# Reshaping a helical minibinder against adenylyl-sulfate kinase

The target is adenylyl-sulfate kinase from Gemmatimonadota, possibly a single domain of it. All structures and binding outcomes here are computed, and none has been measured.

Target sequence: MPQPELIADDRITQAHGFTLWFTGLSGSGKSTLAAAVSAELRGRGVPVEVLDGDEVRQNLSKGLGFSREDRDTNIRRIGYVAKLLTRNGVAVISAAISPYRAIRDEVREDIGAFMEVYVKASLDECIRRDTKGLYRRALAGEIPQFTGVSDPYEEPVSPELVIDTEREQVAESAARVIDRLLELGHLRSPGDA

Starting binder: QDEEDDERDVFRFIAKLLLRYIPKMPKEDRRKFLKDAREFFRDHGFEDMFEEVFEEFLEADDQ

The predicted pose of the binder on its target:
Amino acid sequence: MPQPELIADDRITQAHGFTLWFTGLSGSGKSTLAAAVSAELRGRGVPVEVLDGDEVRQNLSKGLGFSREDRDTNIRRIGYVAKLLTRNGVAVISAAISPYRAIRDEVREDIGAFMEVYVKASLDECIRRDTKGLYRRALAGEIPQFTGVSDPYEEPVSPELVIDTEREQVAESAARVIDRLLELGHLRSPGDA
Amino acid sequence: QDEEDDERDVFRFIAKLLLRYIPKMPKEDRRKFLKDAREFFRDHGFEDMFEEVFEEFLEADDQ
């Protein structure tokens, strides 16, 4: 029987979508991991939407400051979009810091098909990386209520996966994310063995 | 600008983002997506915006 290997990974999962929610400090590697996982999912034929990028963040945060209430509102807005797309068969990836546990748990419950990944790196390492120059400015007092410096980050209690970016390479971490999605039933491989 | 204007601008951006997604979607899946999106906008008080923004797809779906 002929094998259609040249299209084996582009089948779309027919049963359901899911939300893959990365959380962690600025500079922990969330966006890099999100991009790698997105590429892998797209290579498997999964419809993917990444809610990460300056345009999305700026527009969804319109009218919001840095209070806990405003940060919760921002996460809830991301959750609205993620829920709608998830219900409609899309793999949604969010890479917002999302520092507060209660709102992450609220959107998890609201969305349902949800996998939380704690993208872990120590504050000291994030400061050393300082990939956007933001920690330098926050430590100088130029940015108020900066997560990890002048505002808290609340670690997830029961994330489906912890990725330690100080100890793992991005390719390894992306593979672990994909494996966990398969284990939880959010992602399905074609039935060949 | 007051809080209601900001919320309207946020929902206009959400609509714009969803419009970018719909053309990538198989045609048979669009009906369910549009139904779910209408309910979402209605639940937040913006059903008229939904009807205005998605008009082209609603007319095509009536066929």

The starting design lays two helices against a largely helical patch. On binder helix 1, Phe13 rests on target Glu55, Val56, Asn59 and Leu60, while Ile14, Leu18 and Tyr21 follow a hydrophobic strip formed by target Leu60, Val81, Leu84, Leu85 and Val90. Binder Asp9 and Arg20 form salt bridges with target Lys62 and Glu55, respectively.

From helix 2, binder Phe33 covers target Leu84, Leu85 and Asn88, and binder Phe40 meets target Tyr80. Binder Lys32 and Asp36 make polar contacts with target Arg87 and Asn88.

## Round 1: F13S+K32E

Binding after F13S+K32E is predicted to deteriorate. The binder cannot be placed reliably, so we have only the old contacts to read. Serine removes the ring that covered target Val56 and Leu60, and glutamate cannot donate the hydrogen bonds that binder Lys32 gave to target Asn88 and the Arg87 backbone. Either could be responsible, and the starting design remains the current lead.

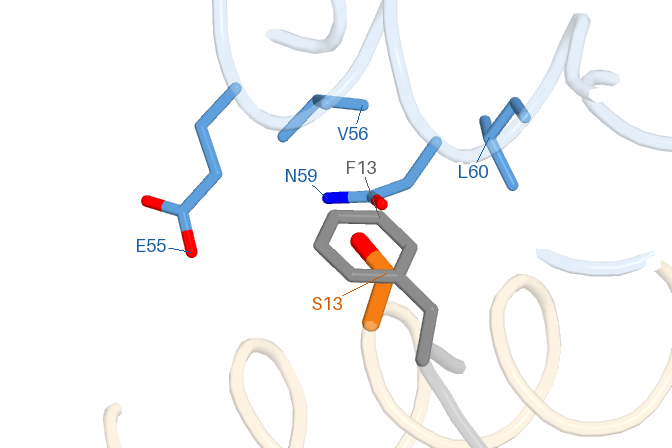
F13S beside target Glu55, Val56, Asn59 and Leu60, with the old side chain gray, the new one orange and target residues blue. The close-ups each come from a single predicted structure, whose polar contacts are dashed; only those that persist from model to model count as bonds in the text.

## Round 2: D29G

Scoring D29G suggests better predicted binding. Binder Asp29, on helix 2, has no stable partner, and glycine only grazes target Asn88. Farther along, binder Phe40 gains packing against target Leu84, so removing the aspartate may let the helix settle more favorably. D29G is carried forward.

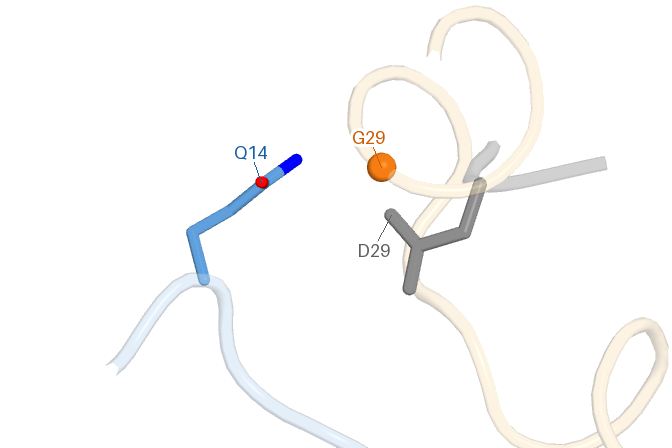
D29G with target Gln14.

## Round 3: E28L+D36G

Applied to the current lead, E28L+D36G strongly disfavors modelled binding. Binder position 28 stays off the target with either residue. Gly36 gives up the salt bridge to target Arg87 and the hydrogen bond to Asn88, and binder Lys32 loses its hold on the Arg87 backbone. Glycine may also loosen helix 2, which makes D36G the likelier culprit, though it is not tested alone. Both are dropped.

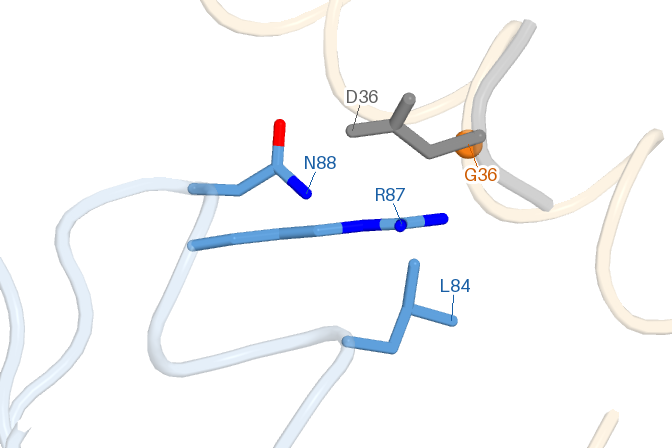
D36G with target Leu84, Arg87 and Asn88.

## Round 4: Y21W

Predicted binding improves after Y21W. Near the end of helix 1, tryptophan keeps the tyrosine's packing on target Glu49, Leu85 and Val90, along with a hydrogen bond to Glu49. It trades target Ile12 for Pro47 and Val48. The broader ring probably fills this corner better, even though binder Phe40 slips off target Leu84. Trp21 joins the current lead.

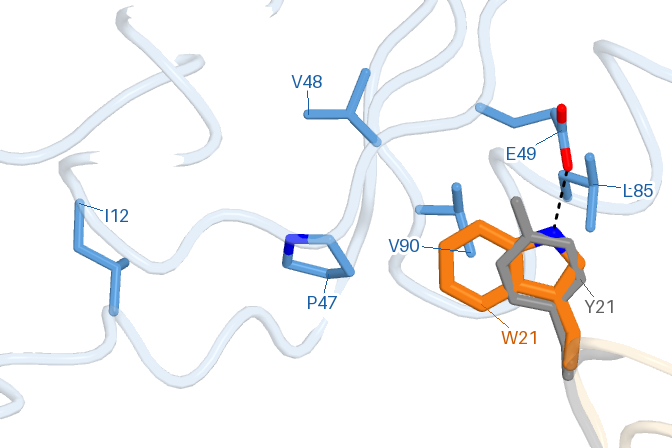
Y21W among target Ile12, Pro47, Val48, Glu49, Leu85 and Val90.

## Round 5: D6N+D9E+D36Y

Modelling D6N+D9E+D36Y suggests poorer binding. The helix 1 mutations preserve their contacts: binder Asn6 still lies on target Lys62 and Gly63, and binder Glu9 still pairs with that lysine. Binder Tyr36, however, leaves target Leu84 and replaces the salt bridge to Arg87 with simple packing. Binder Leu17 also loses target Glu49. The missing charge pair is a plausible cause, but the three effects cannot be separated, and none of the mutations is kept.

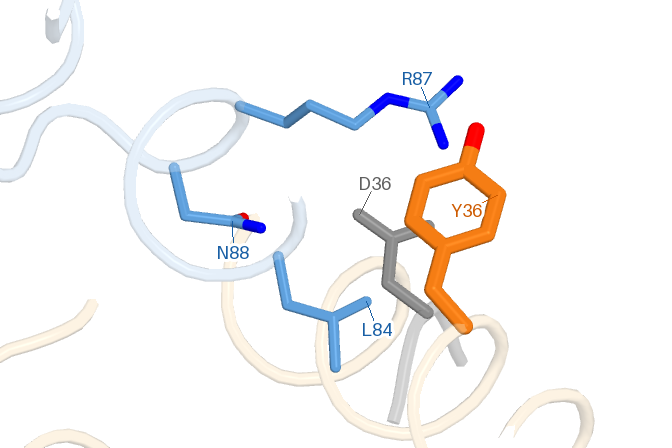
D36Y beside target Leu84, Arg87 and Asn88.

## Round 6: L18K

On the current lead, L18K is predicted to disfavor binding heavily. Binder Leu18 sits on target Leu84 and Leu85 in the middle of the hydrophobic strip, and with lysine no dependable bound arrangement emerges. The likely cost is burying a charge against leucines that cannot compensate for its lost water. Leu18 stays.

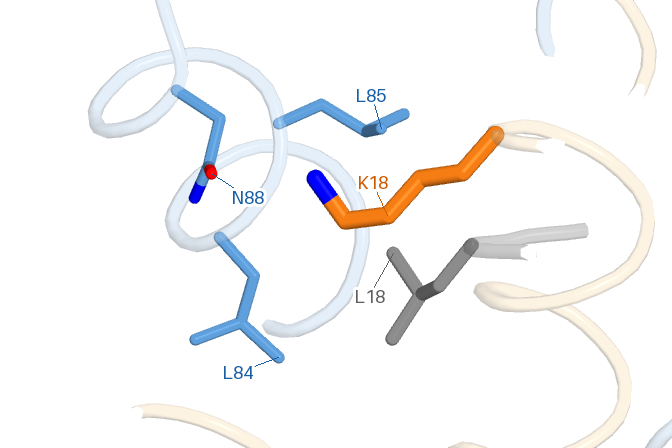
L18K with target Leu84, Leu85 and Asn88.

## Round 7: F13I+D36L

Computed binding deteriorates sharply after F13I+D36L. Binder Ile13 reaches only target Asn59, where the ring also covered Glu55, Val56 and Leu60. Binder Leu36 lies against target Leu84 and Arg87 but cannot form the salt bridge. Each helix loses something, so both mutations may contribute, and the pair is discarded.

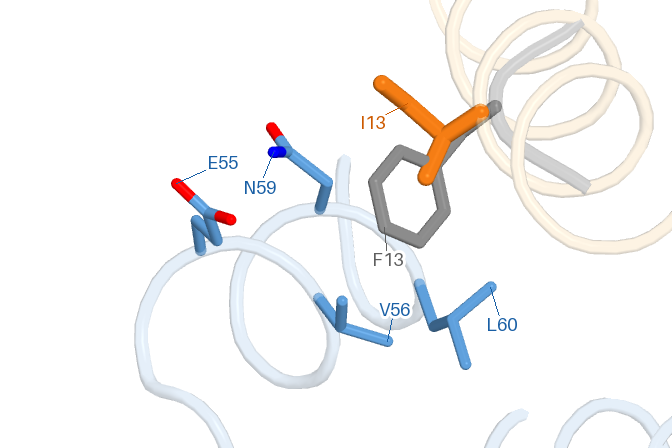
F13I against target Glu55, Val56, Asn59 and Leu60.

## Round 8: D9L+L18K

Scoring D9L+L18K points to much poorer predicted binding. The binder adopts a different pose, with its Leu9 on target Leu60 and Arg77 and the salt bridge to Lys62 gone. Binder Lys18 makes no lasting contact, consistent with the hydrophobic strip rejecting a charge. The current lead is unchanged.

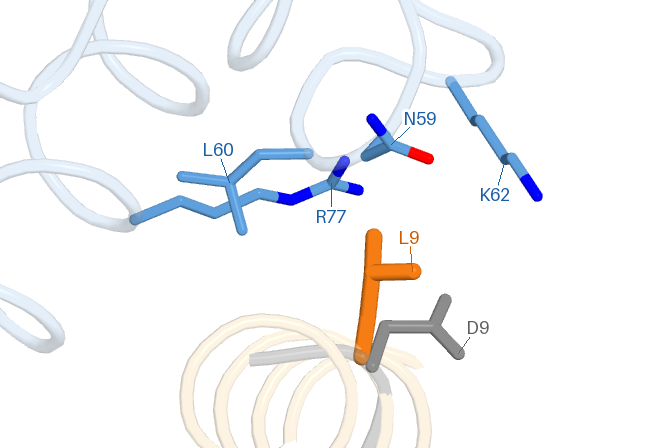
D9L with target Asn59, Leu60, Lys62 and Arg77, the old binder superimposed on the new pose.

## Round 9: E7L

Applied to the current lead, E7L is expected to be roughly binding-neutral. Glutamate and leucine both just brush target Arg77, so this edge of helix 1 seems to contribute little either way. Binder Glu7 is retained.

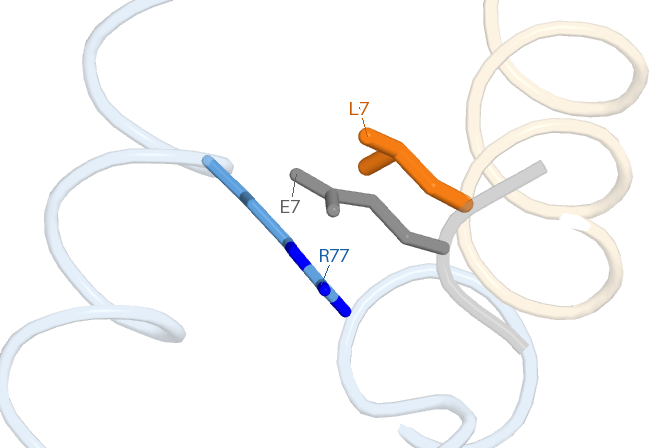
E7L near target Arg77.

## Round 10: F13Y+A37V

Binding after F13Y+A37V is predicted to improve. Binder Tyr13 keeps an aromatic ring on target Val56, Asn59 and Leu60, though no longer on Glu55. Binder Val37, like the alanine before it, only skims target Leu84. Elsewhere, binder Phe40 regains target Leu84 while binder Val10 loses target Leu60. These exchanges do not clearly explain the gain or assign it to one mutation. Both are carried forward.

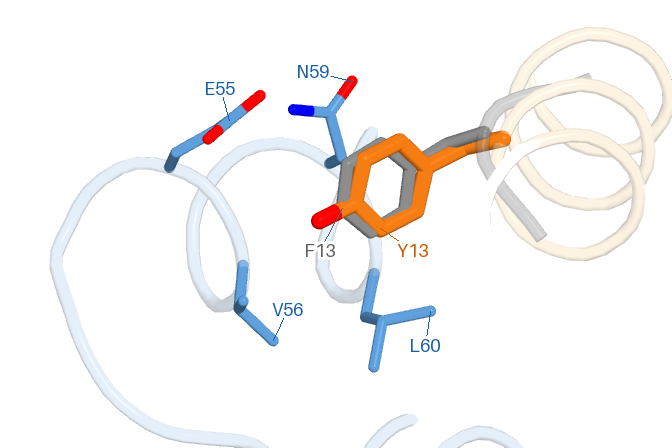
F13Y with target Glu55, Val56, Asn59 and Leu60.

## Round 11: D36P

Modelling D36P suggests poorer binding. In the current lead, binder Asp36 hydrogen-bonds to target Asn88, and proline exchanges this for a backbone hydrogen bond to target Tyr80. Binder Met25, Phe33 and Val37 gain packing, but Leu17 and Leu18 lose some, and Lys32 releases the target Arg87 backbone. Proline probably distorts helix 2 as well as removing a useful polar group. Asp36 stays.

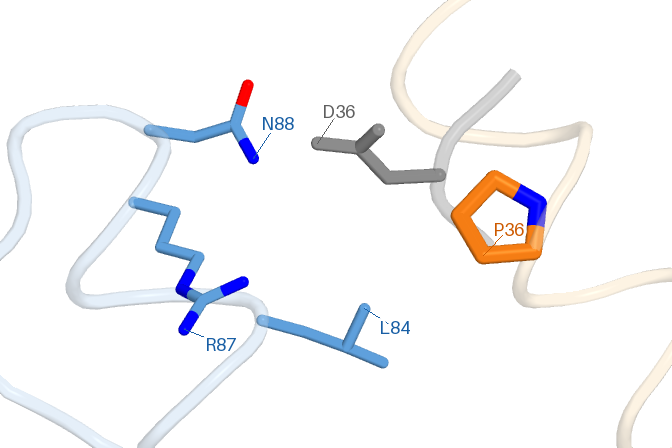
D36P near target Leu84, Arg87 and Asn88.

## Round 12: P23V

On the current lead, P23V is essentially neutral for predicted binding. Neither residue engages the target from this spot at the end of helix 1, which fits the lack of effect. The binder keeps Pro23.

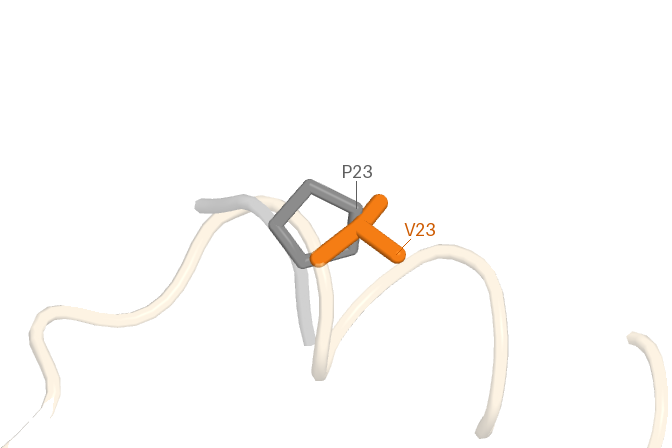
P23V, with no target residue close enough to draw.

## Round 13: W21L

Modelled binding deteriorates after W21L. Leucine still meets target Glu49 and Leu85, but loses Pro47, Val48 and Val90 and offers no side-chain hydrogen bond. Binder Leu17 also comes off target Glu49. A new salt bridge from binder Lys24 to that glutamate apparently cannot make up for the missing ring, and Trp21 is retained.

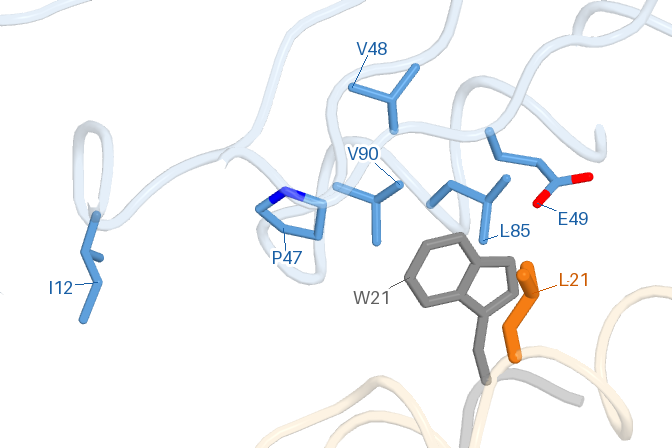
W21L among target Ile12, Pro47, Val48, Glu49, Leu85 and Val90.

## Round 14: M25N+G29S

Scoring M25N+G29S suggests little change in predicted binding. Binder Met25, in the connecting loop, and Gly29 make only glancing contacts, and their replacements make no stable ones. Target Asn88 loses its hydrogen bonds to binder Lys32 and Asp36 but picks up binder Pro23 and the Trp21 backbone. Binder Phe33 also leaves target Leu85. Gains and losses may cancel, and neither mutation is adopted.

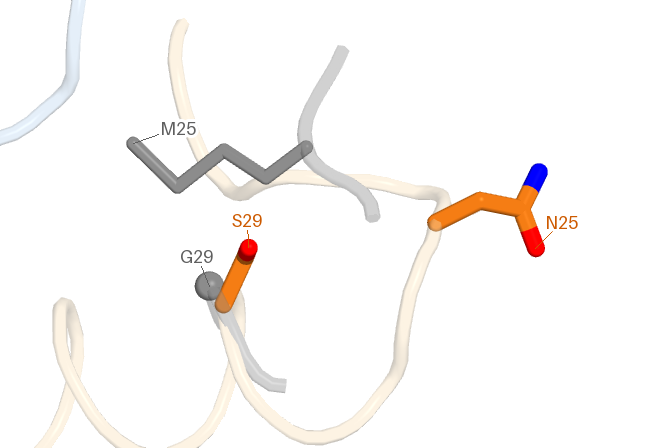
M25N+G29S, with the old binder superimposed on the new pose and no target residue near enough to draw.

## Round 15: D6I+I14M+P26D

Applied to the current lead, D6I+I14M+P26D is predicted to favor binding. Binder Met14 keeps the packing on target Leu60 and Val81, and its longer, flexible side chain also reaches Arg77. Binder Ile6 lies on target Lys62 and Gly63 as the aspartate did. In the loop, binder Asp26 gives up the proline's contact with target Asp10 and just reaches Leu6. The methionine's reach is an attractive explanation, but it is not isolated. All three are kept.

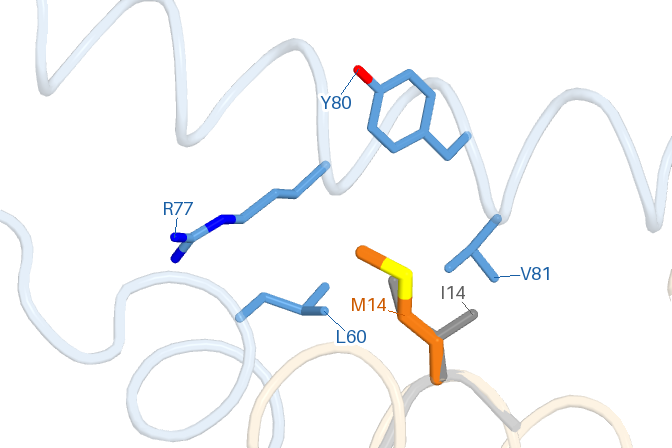
I14M with target Leu60, Arg77, Tyr80 and Val81.

## Round 16: K32Q+D36K

Binding after K32Q+D36K is expected to deteriorate. Binder Gln32 loses the hydrogen bonds to target Asn88 and the Arg87 backbone. Binder Lys36 also lets go of Asn88 and merely grazes target Leu84. New contacts appear, from binder Lys16 to target Glu55 and from binder Trp21 and Lys24 to target Ile12, but they seem not to replace that polar network. The current lead stands.

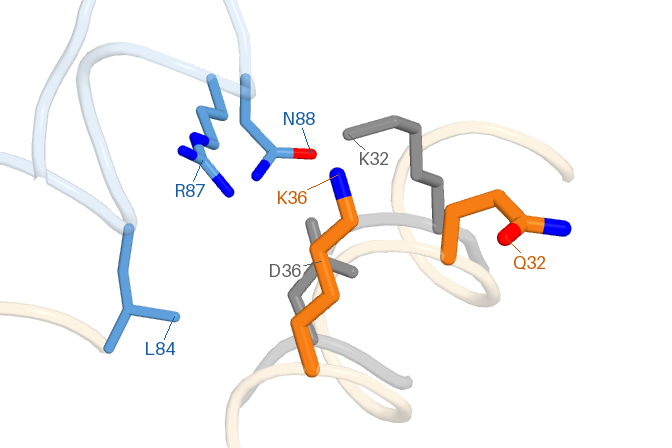
K32Q+D36K beside target Leu84, Arg87 and Asn88.

## The best design

The best design comes from round 15 and carries D6I+F13Y+I14M+Y21W+P26D+D29G+A37V. It is predicted to bind far better than the start, with a confidently modelled interface.

Final binder: QDEEDIERDVFRYMAKLLLRWIPKMDKEGRRKFLKDVREFFRDHGFEDMFEEVFEEFLEADDQ

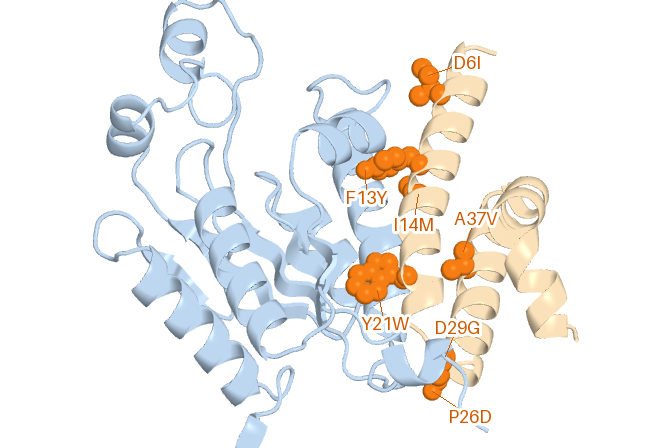
The whole final complex, with the target pale blue, the binder pale orange and side chains that differ from the start as orange spheres.

## What this target wants from a binder

The predictions favor a continuous nonpolar face on binder helix 1. Position 13 suits an aromatic ring over target Val56, Asn59 and Leu60, and position 14 a hydrophobic side chain such as methionine on target Leu60 and Val81. The clearest evidence, from single mutations, supports binder Leu18 on target Leu84 and Leu85, and binder Trp21 spanning target Pro47 to Glu49, Leu85 and Val90. From helix 2, binder Phe33 and Phe40 complete the cover.

Around that core, the favored designs keep binder Asp9 paired with target Lys62, and binder Lys32 and Asp36 facing target Arg87 and Asn88. A small, uncharged residue suits binder position 29, while positions 7 and 23 tolerate the substitutions tried.

The predictions argue against a charge at binder position 18, smaller nonaromatic residues at 13 or 21, and replacing Asp36. Every design that changes Asp36 or Lys32 fares worse, although most carry other mutations too.